# Side-chain swaps in a minibinder against beta-xylosidase

The target is beta-xylosidase from Actinomycetes, or possibly one domain of it.

Target sequence: MDRRARLWLEMSRSYHQKKDSLAALQTLQRATDISEESMRCHPLSRGIAGELVARGGRLVERDARSLATRLGLIV

Starting binder sequence: SELERELEREVRRGGDDGLVGRLTRVQERAVDRSPGSSDVVPRFRAALEAVARRHPELAPYVDSMTDFMRPLLQ

The predicted pose of the binder on its target:
Amino acid sequence: MDRRARLWLEMSRSYHQKKDSLAALQTLQRATDISEESMRCHPLSRGIAGELVARGGRLVERDARSLATRLGLIV
Amino acid sequence: SELERELEREVRRGGDDGLVGRLTRVQERAVDRSPGSSDVVPRFRAALEAVARRHPELAPYVDSMTDFMRPLLQ
Repeated sequence: MDRRARLWLEMSRSYHQKKDSLAALQTLQRATDISEESMRCHPLSRGIAGELVARGGRLVERDARSLATRLGLIV
Repeated sequence: SELERELEREVRRGGDDGLVGRLTRVQERAVDRSPGSSDVVPRFRAALEAVARRHPELAPYVDSMTDFMRPLLQ
């Protein structure tokens, strides 16, 4: 995995743990823009995206669904 | 400010893409225009606060969006 993409993914996990859905989404989008194939295959990225769709709130909902679709999740 | 106008335009624009993605692109452009400068962070926050006064649904996210600016500088 690209080092930059891994950094963004790790930041996304940290924001997700803090319940900061917007920052978790923004960082995961950036990780995915850098290395979409790695994010599609990674259980952490797919898990965060799924939680953002389910519990991220109305402001992030459309972006979270679009991201989940990019990652191959059924949403 | 120009940044404020950009942010408000994206908030008002609507469309098929999601708001967060649109605002992220504004953040990225602002960073690209200010290479090596951390002054863009307080400028972005001030602009976002001004937009949030007119679009109150954004007010809870001002801190999160401002915080995202710092990793973009690196």

All structures and binding changes described here are computed predictions, and none has been confirmed by measurement.

## F68L/P71M

The F68L/P71M variant, set against the starting design, is predicted to be a much stronger binder. Both swaps lie in binder helix 4. Phe68 rests against target Trp8 and Gln26, and Leu68 keeps these partners while adding Ala23 and Thr27. Pro71 touches target Trp8 and Met11, whereas Met71 touches only Met11. Replacing proline may steady the helix by restoring a backbone hydrogen-bond donor, although this variant cannot separate the two swaps. It becomes the current lead.

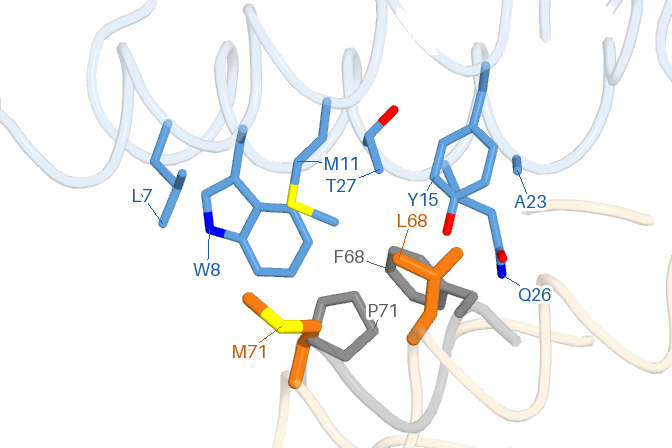
F68L/P71M beside target Trp8, Met11, Ala23, Gln26 and Thr27, with old side chains in gray, new ones in orange and target residues in blue. In every panel, a dashed line is a polar contact in that particular model; a bond that most other predictions lack is treated as absent in the text.

## Y61L/D67L

Carrying Y61L/D67L, the modelled complex appears far less stable than with the current lead. In helix 4, binder Tyr61 lies against target Asp20, Leu22 and Leu59, while binder Asp67 only grazes target Tyr15. The variant cannot be placed reliably on the target. Loss of the broad aromatic ring is a plausible cause, though a leucine at the edge of the interface may also contribute. Neither swap is kept.

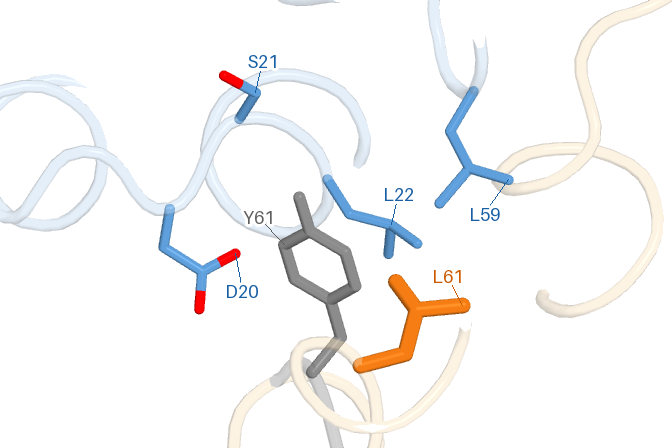
Y61L laid onto the earlier design's pose, near target Asp20, Leu22 and Leu59.

## E57M/S64W

The complex formed with the binder bearing E57M/S64W is predicted to be much looser than with the current lead. In helix 4, Glu57 hardly reaches target Leu59, but Ser64 touches target Tyr15 and hydrogen-bonds to target Asp20. No dependable binding arrangement emerges for the variant. Tryptophan may be too bulky for the space the serine occupies, although its effect is not isolated. The current lead stands.

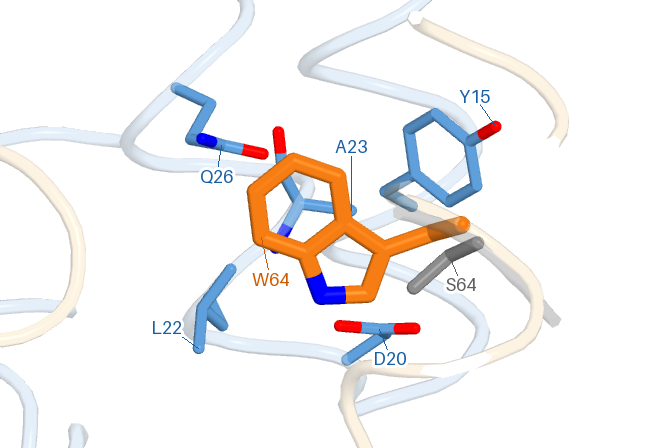
S64W laid onto the earlier design's pose, near target Tyr15, Asp20 and Leu22.

## V20Y

Grafting V20Y onto the current lead greatly loosens its predicted grip on the target. Binder Val20, in helix 2, nestles among target Leu22, Leu25, Gln26, Val60 and Asp63, and its backbone hydrogen-bonds to that aspartate. With tyrosine, the binder's position becomes uncertain. This largely hydrophobic recess probably fits a compact branched side chain better than a large ring with a polar tip. Val20 stays.

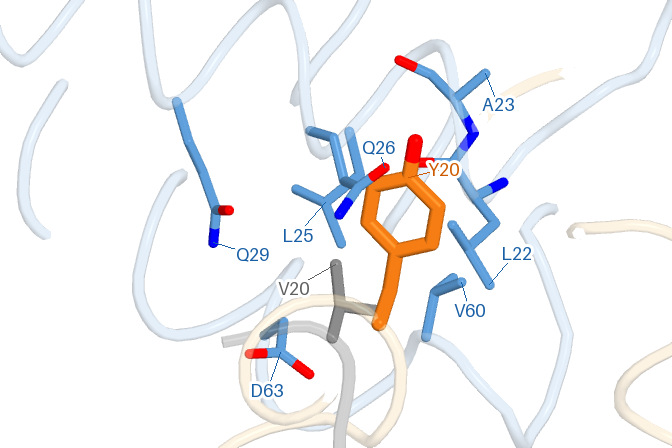
V20Y laid onto the earlier design's pose, among target Leu22, Leu25, Gln26, Val60 and Asp63.

## E28I/S64G

On this prediction, E28I/S64G would make binding much weaker than in the current lead. Glu28 in helix 2 forms a salt bridge with target Arg30, and Ser64 in helix 4 hydrogen-bonds to target Asp20. Neither replacement has a polar side chain, and glycine also tends to destabilize helices. Either swap could explain why the variant finds no reliable placement, and both are dropped.

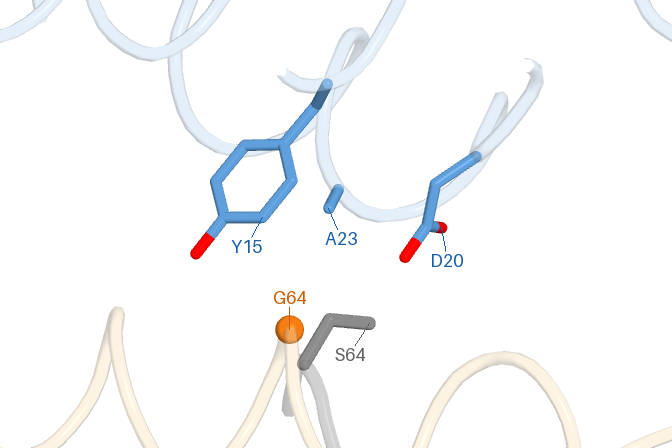
S64G with target Tyr15, Asp20 and Ala23.

## L19R

L19R, when placed in the current lead, shifts predicted binding unfavorably. Like Leu19, the new helix 2 arginine leans on target Leu59 and hydrogen-bonds through its backbone to target Asp63. Elsewhere, binder Ser64 loses touch with target Tyr15. A charged side chain may be a poorer partner for the target leucine, but the contacts themselves explain little. The swap is not kept.

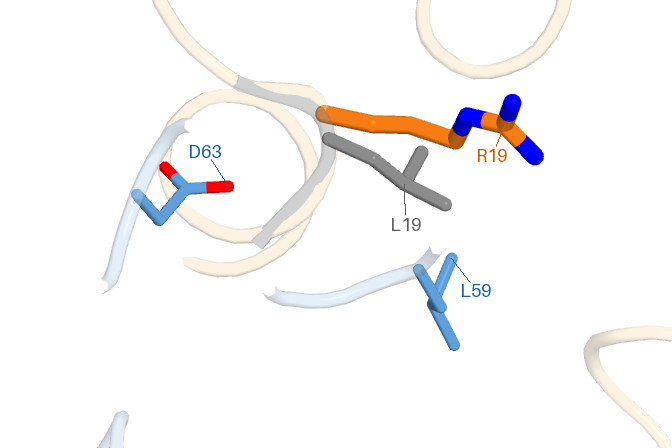
L19R with target Leu59 and Asp63.

## L19M

The L19M variant, set against the current lead, is predicted to be a much weaker binder. Met19 retains the backbone bond to target Asp63 but gives up leucine's contact with target Leu59, which instead gains packing from binder Pro60 and a hydrogen bond from binder Tyr61 to its backbone. Hydrogen bonds from binder Asp16 to target Arg62 and from binder Thr24 to target Gln26 disappear, and binder Arg22 approaches the similarly charged target Arg62. These costs may outweigh the gains here. The current lead is unchanged.

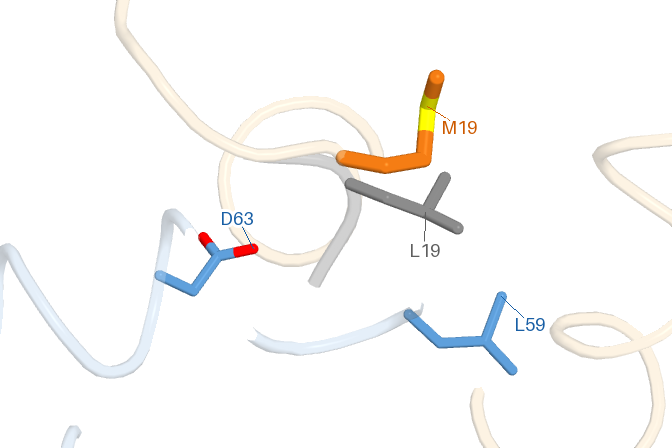
L19M with target Leu59 and Asp63.

## L68F

Carrying L68F, the modelled complex appears more stable than with the current lead. The restored helix 4 phenylalanine keeps leucine's contacts with target Trp8, Gln26 and Thr27, though not Ala23. Binder Glu28 also comes near the negative charge of target Asp33, so the contact changes do not explain the gain. An aromatic ring may simply fit better against the target tryptophan.

This variant becomes the current lead. It differs from the start only by P71M, which points to that swap as the source of the earlier improvement.

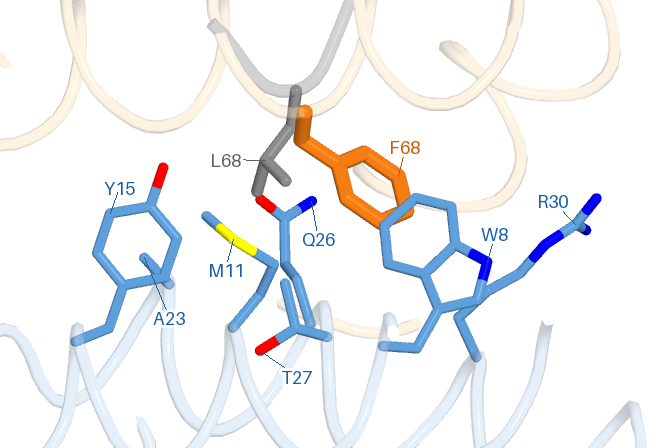
L68F with target Trp8, Ala23, Gln26 and Thr27.

## D16V/F68S

The complex formed with the binder bearing D16V/F68S is expected to be far looser than with the current lead. Binder Asp16, in a loop, hydrogen-bonds through its backbone to target Arg62, and binder Phe68 covers target Trp8, Gln26 and Thr27. The variant yields no trustworthy bound structure. Serine is probably too small and polar to replace the ring, and valine could also reshape the loop. Neither swap is carried forward.

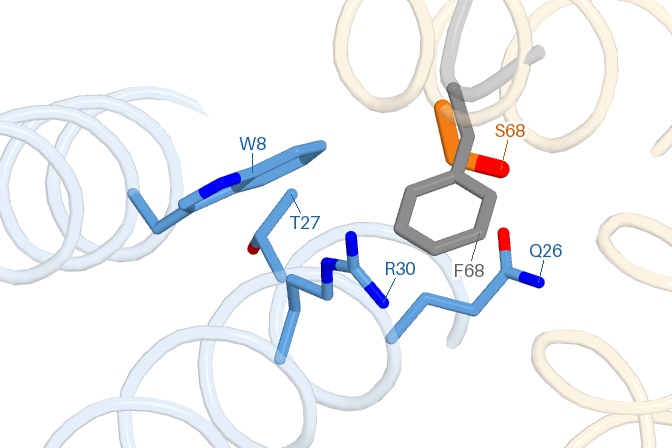
F68S laid onto the earlier design's pose, near target Trp8, Gln26, Thr27 and Arg30.

## V20L/S64R

Grafting V20L/S64R onto the current lead sharply loosens its computed grip. Binder Leu20 keeps the backbone bond to target Asp63 but trades packing against target Val60 and Asp63 for Gln26. Binder Arg64 turns serine's hydrogen bond with target Asp20 into a salt bridge and touches target Leu22 and Ala23, while binder Met65 loses that leucine. Despite the new charge pair, one or both larger side chains may keep the helices from seating well. The current lead stands.

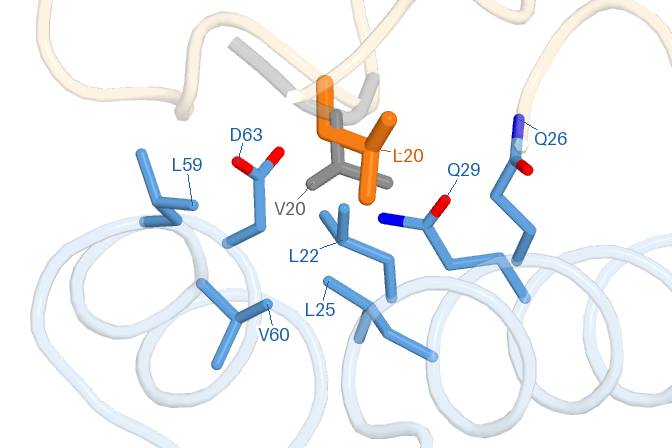
V20L among target Leu22, Leu25, Gln26, Val60 and Asp63.

## L19M/L72T

On this prediction, L19M/L72T would make binding stronger than in the current lead. Thr72, near the end of helix 4, touches target Trp8 and Arg30 as leucine does. Met19 brings much the same rearrangement as before: it releases target Leu59, binder Pro60 and Tyr61 gain contacts there, and binder Arg22 nears target Arg62.

Because L19M alone fares badly in the Leu68 background, the gain may come from Thr72 or from how Met19 combines with Thr72 and Phe68. A smaller, polar side chain could suit the edge beside target Arg30. Both swaps enter the current lead.

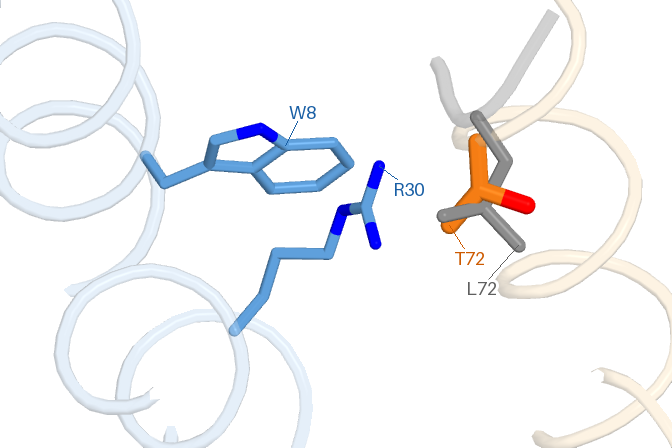
L72T with target Trp8 and Arg30.

## R13A/M71P

R13A/M71P, when placed in the current lead, shifts predicted binding very unfavorably. Binder Arg13 is a loop residue with no consistent target contact, whereas Met71 now rests on target Trp8. The variant has no well-defined position on the target. The result fits the idea that proline disturbs helix 4, although a role for Arg13 within the binder cannot be excluded. Both swaps are dropped.

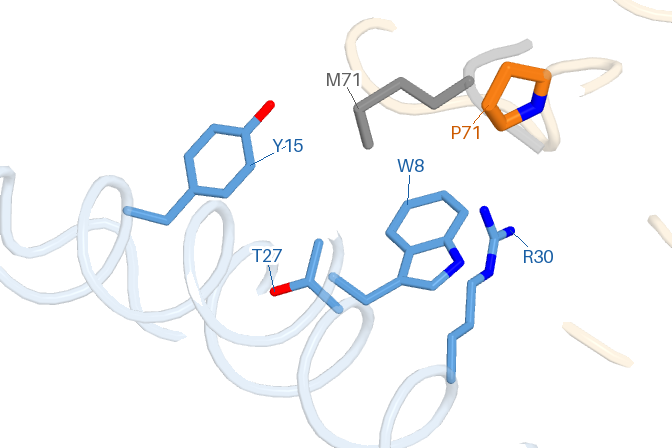
M71P with target Trp8, Tyr15, Thr27 and Arg30.

## G18N/T72L

The G18N/T72L variant, set against the current lead, is predicted to be a far weaker binder. The binder's loop residue Gly18 only brushes target Arg62 and Asp63, while Asn18 presses on that aspartate and hydrogen-bonds to target Ser66. Leu72 keeps threonine's partners, target Trp8 and Arg30. Target Leu59 regains binder Met19 but loses binder Pro60 and the hydrogen bond from binder Tyr61. The loop may need glycine's flexibility, position 72 may prefer threonine, or both. The current lead is retained.

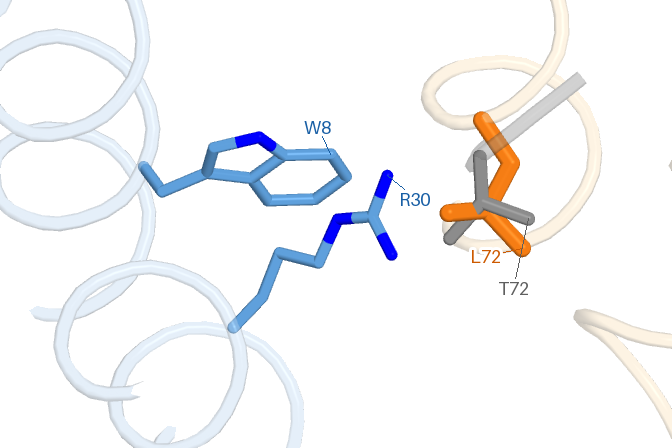
T72L with target Trp8 and Arg30.

## M71F

Carrying M71F, the modelled complex appears less stable than with the current lead. Binder Phe71 keeps methionine's contact with target Trp8 and adds target Met11, so lost contacts do not account for the decline. A flexible chain may adapt to this surface better than a rigid ring. Met71 stays.

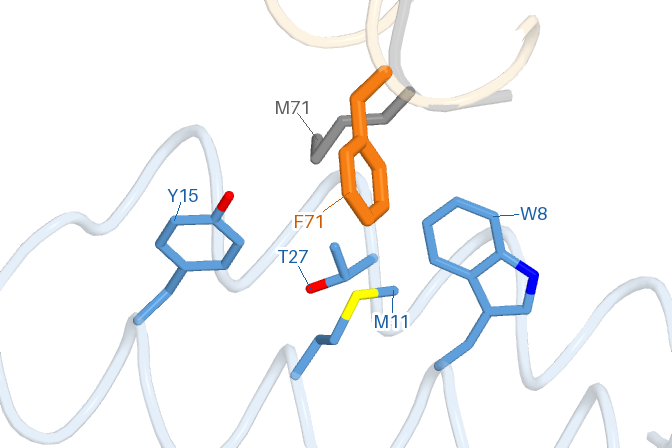
M71F with target Trp8, Met11 and Tyr15.

## G18E/F68Y

The complex formed with the binder bearing G18E/F68Y is predicted to be much looser than with the current lead. Binder Glu18, like asparagine at this position, meets target Asp63 and hydrogen-bonds to target Ser66. Binder Tyr68 keeps target Trp8 and Gln26 but exchanges Arg30 for Thr27. New hydrogen bonds reach target Gln26 and Asp20, while binder Gly15 loses its backbone bond to target Arg62. A negative charge beside target Asp63, a stiffer loop or a poorly accommodated tyrosine hydroxyl could each be responsible. Neither swap is kept.

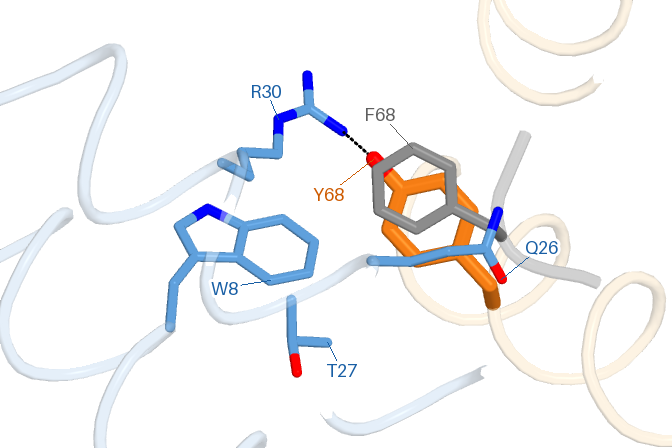
F68Y with target Trp8, Gln26, Thr27 and Arg30.

## F68L

Grafting F68L onto the current lead greatly loosens its predicted grip. Binder Phe68 spans target Trp8, Gln26 and Arg30, whereas Leu68 reaches only target Gln26 and Thr27. Binder Ser64 also loses its backbone bond to target Gln26. Together with the earlier L68F result, this single swap suggests that the ring's fit against target Trp8 matters. Phe68 stays.

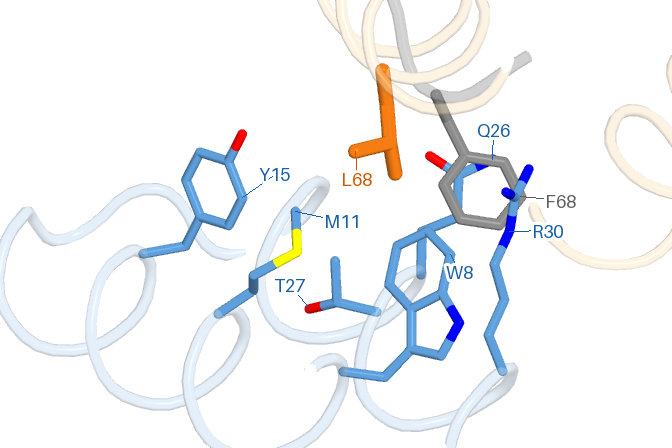
F68L with target Trp8, Gln26, Thr27 and Arg30.

## L19M/P71M/L72T

The best design overall carries L19M/P71M/L72T. It is predicted to bind far better than the start, and its interface is modelled with confidence.

Final binder sequence: SELERELEREVRRGGDDGMVGRLTRVQERAVDRSPGSSDVVPRFRAALEAVARRHPELAPYVDSMTDFMRMTLQ

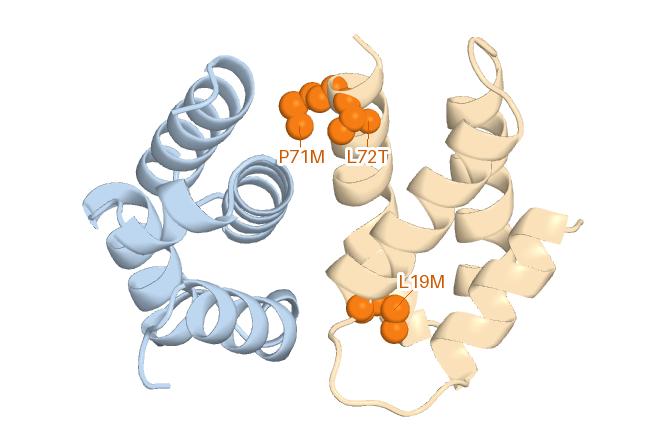
The whole final complex, with the target in pale blue, the binder in pale orange and the L19M/P71M/L72T side chains as orange spheres.

Around target Trp8, the predictions favor phenylalanine at binder position 68 and a flexible methionine at 71, rather than leucine at 68 or proline or phenylalanine at 71. Threonine at 72, beside target Arg30, is favored together with methionine at 19, but neither shows a benefit alone. Earlier in helix 4, the predictions support keeping aromatic Tyr61 against target Leu22 and Leu59, and a small polar serine at 64, though that evidence comes from paired swaps.

On the other side of the interface, the backbone of binder residues 19 to 21 hydrogen-bonds to target Asp63, and that of binder Gly15 to target Arg62. Here the predictions favor a compact valine at 20 against target Leu25 and, less certainly, glycine at 18. They argue against arginine at 19 and added bulk at 20 or 64. Extra hydrogen bonds or salt bridges do not ensure better predicted binding, and side chains that fit the available space appear to matter more.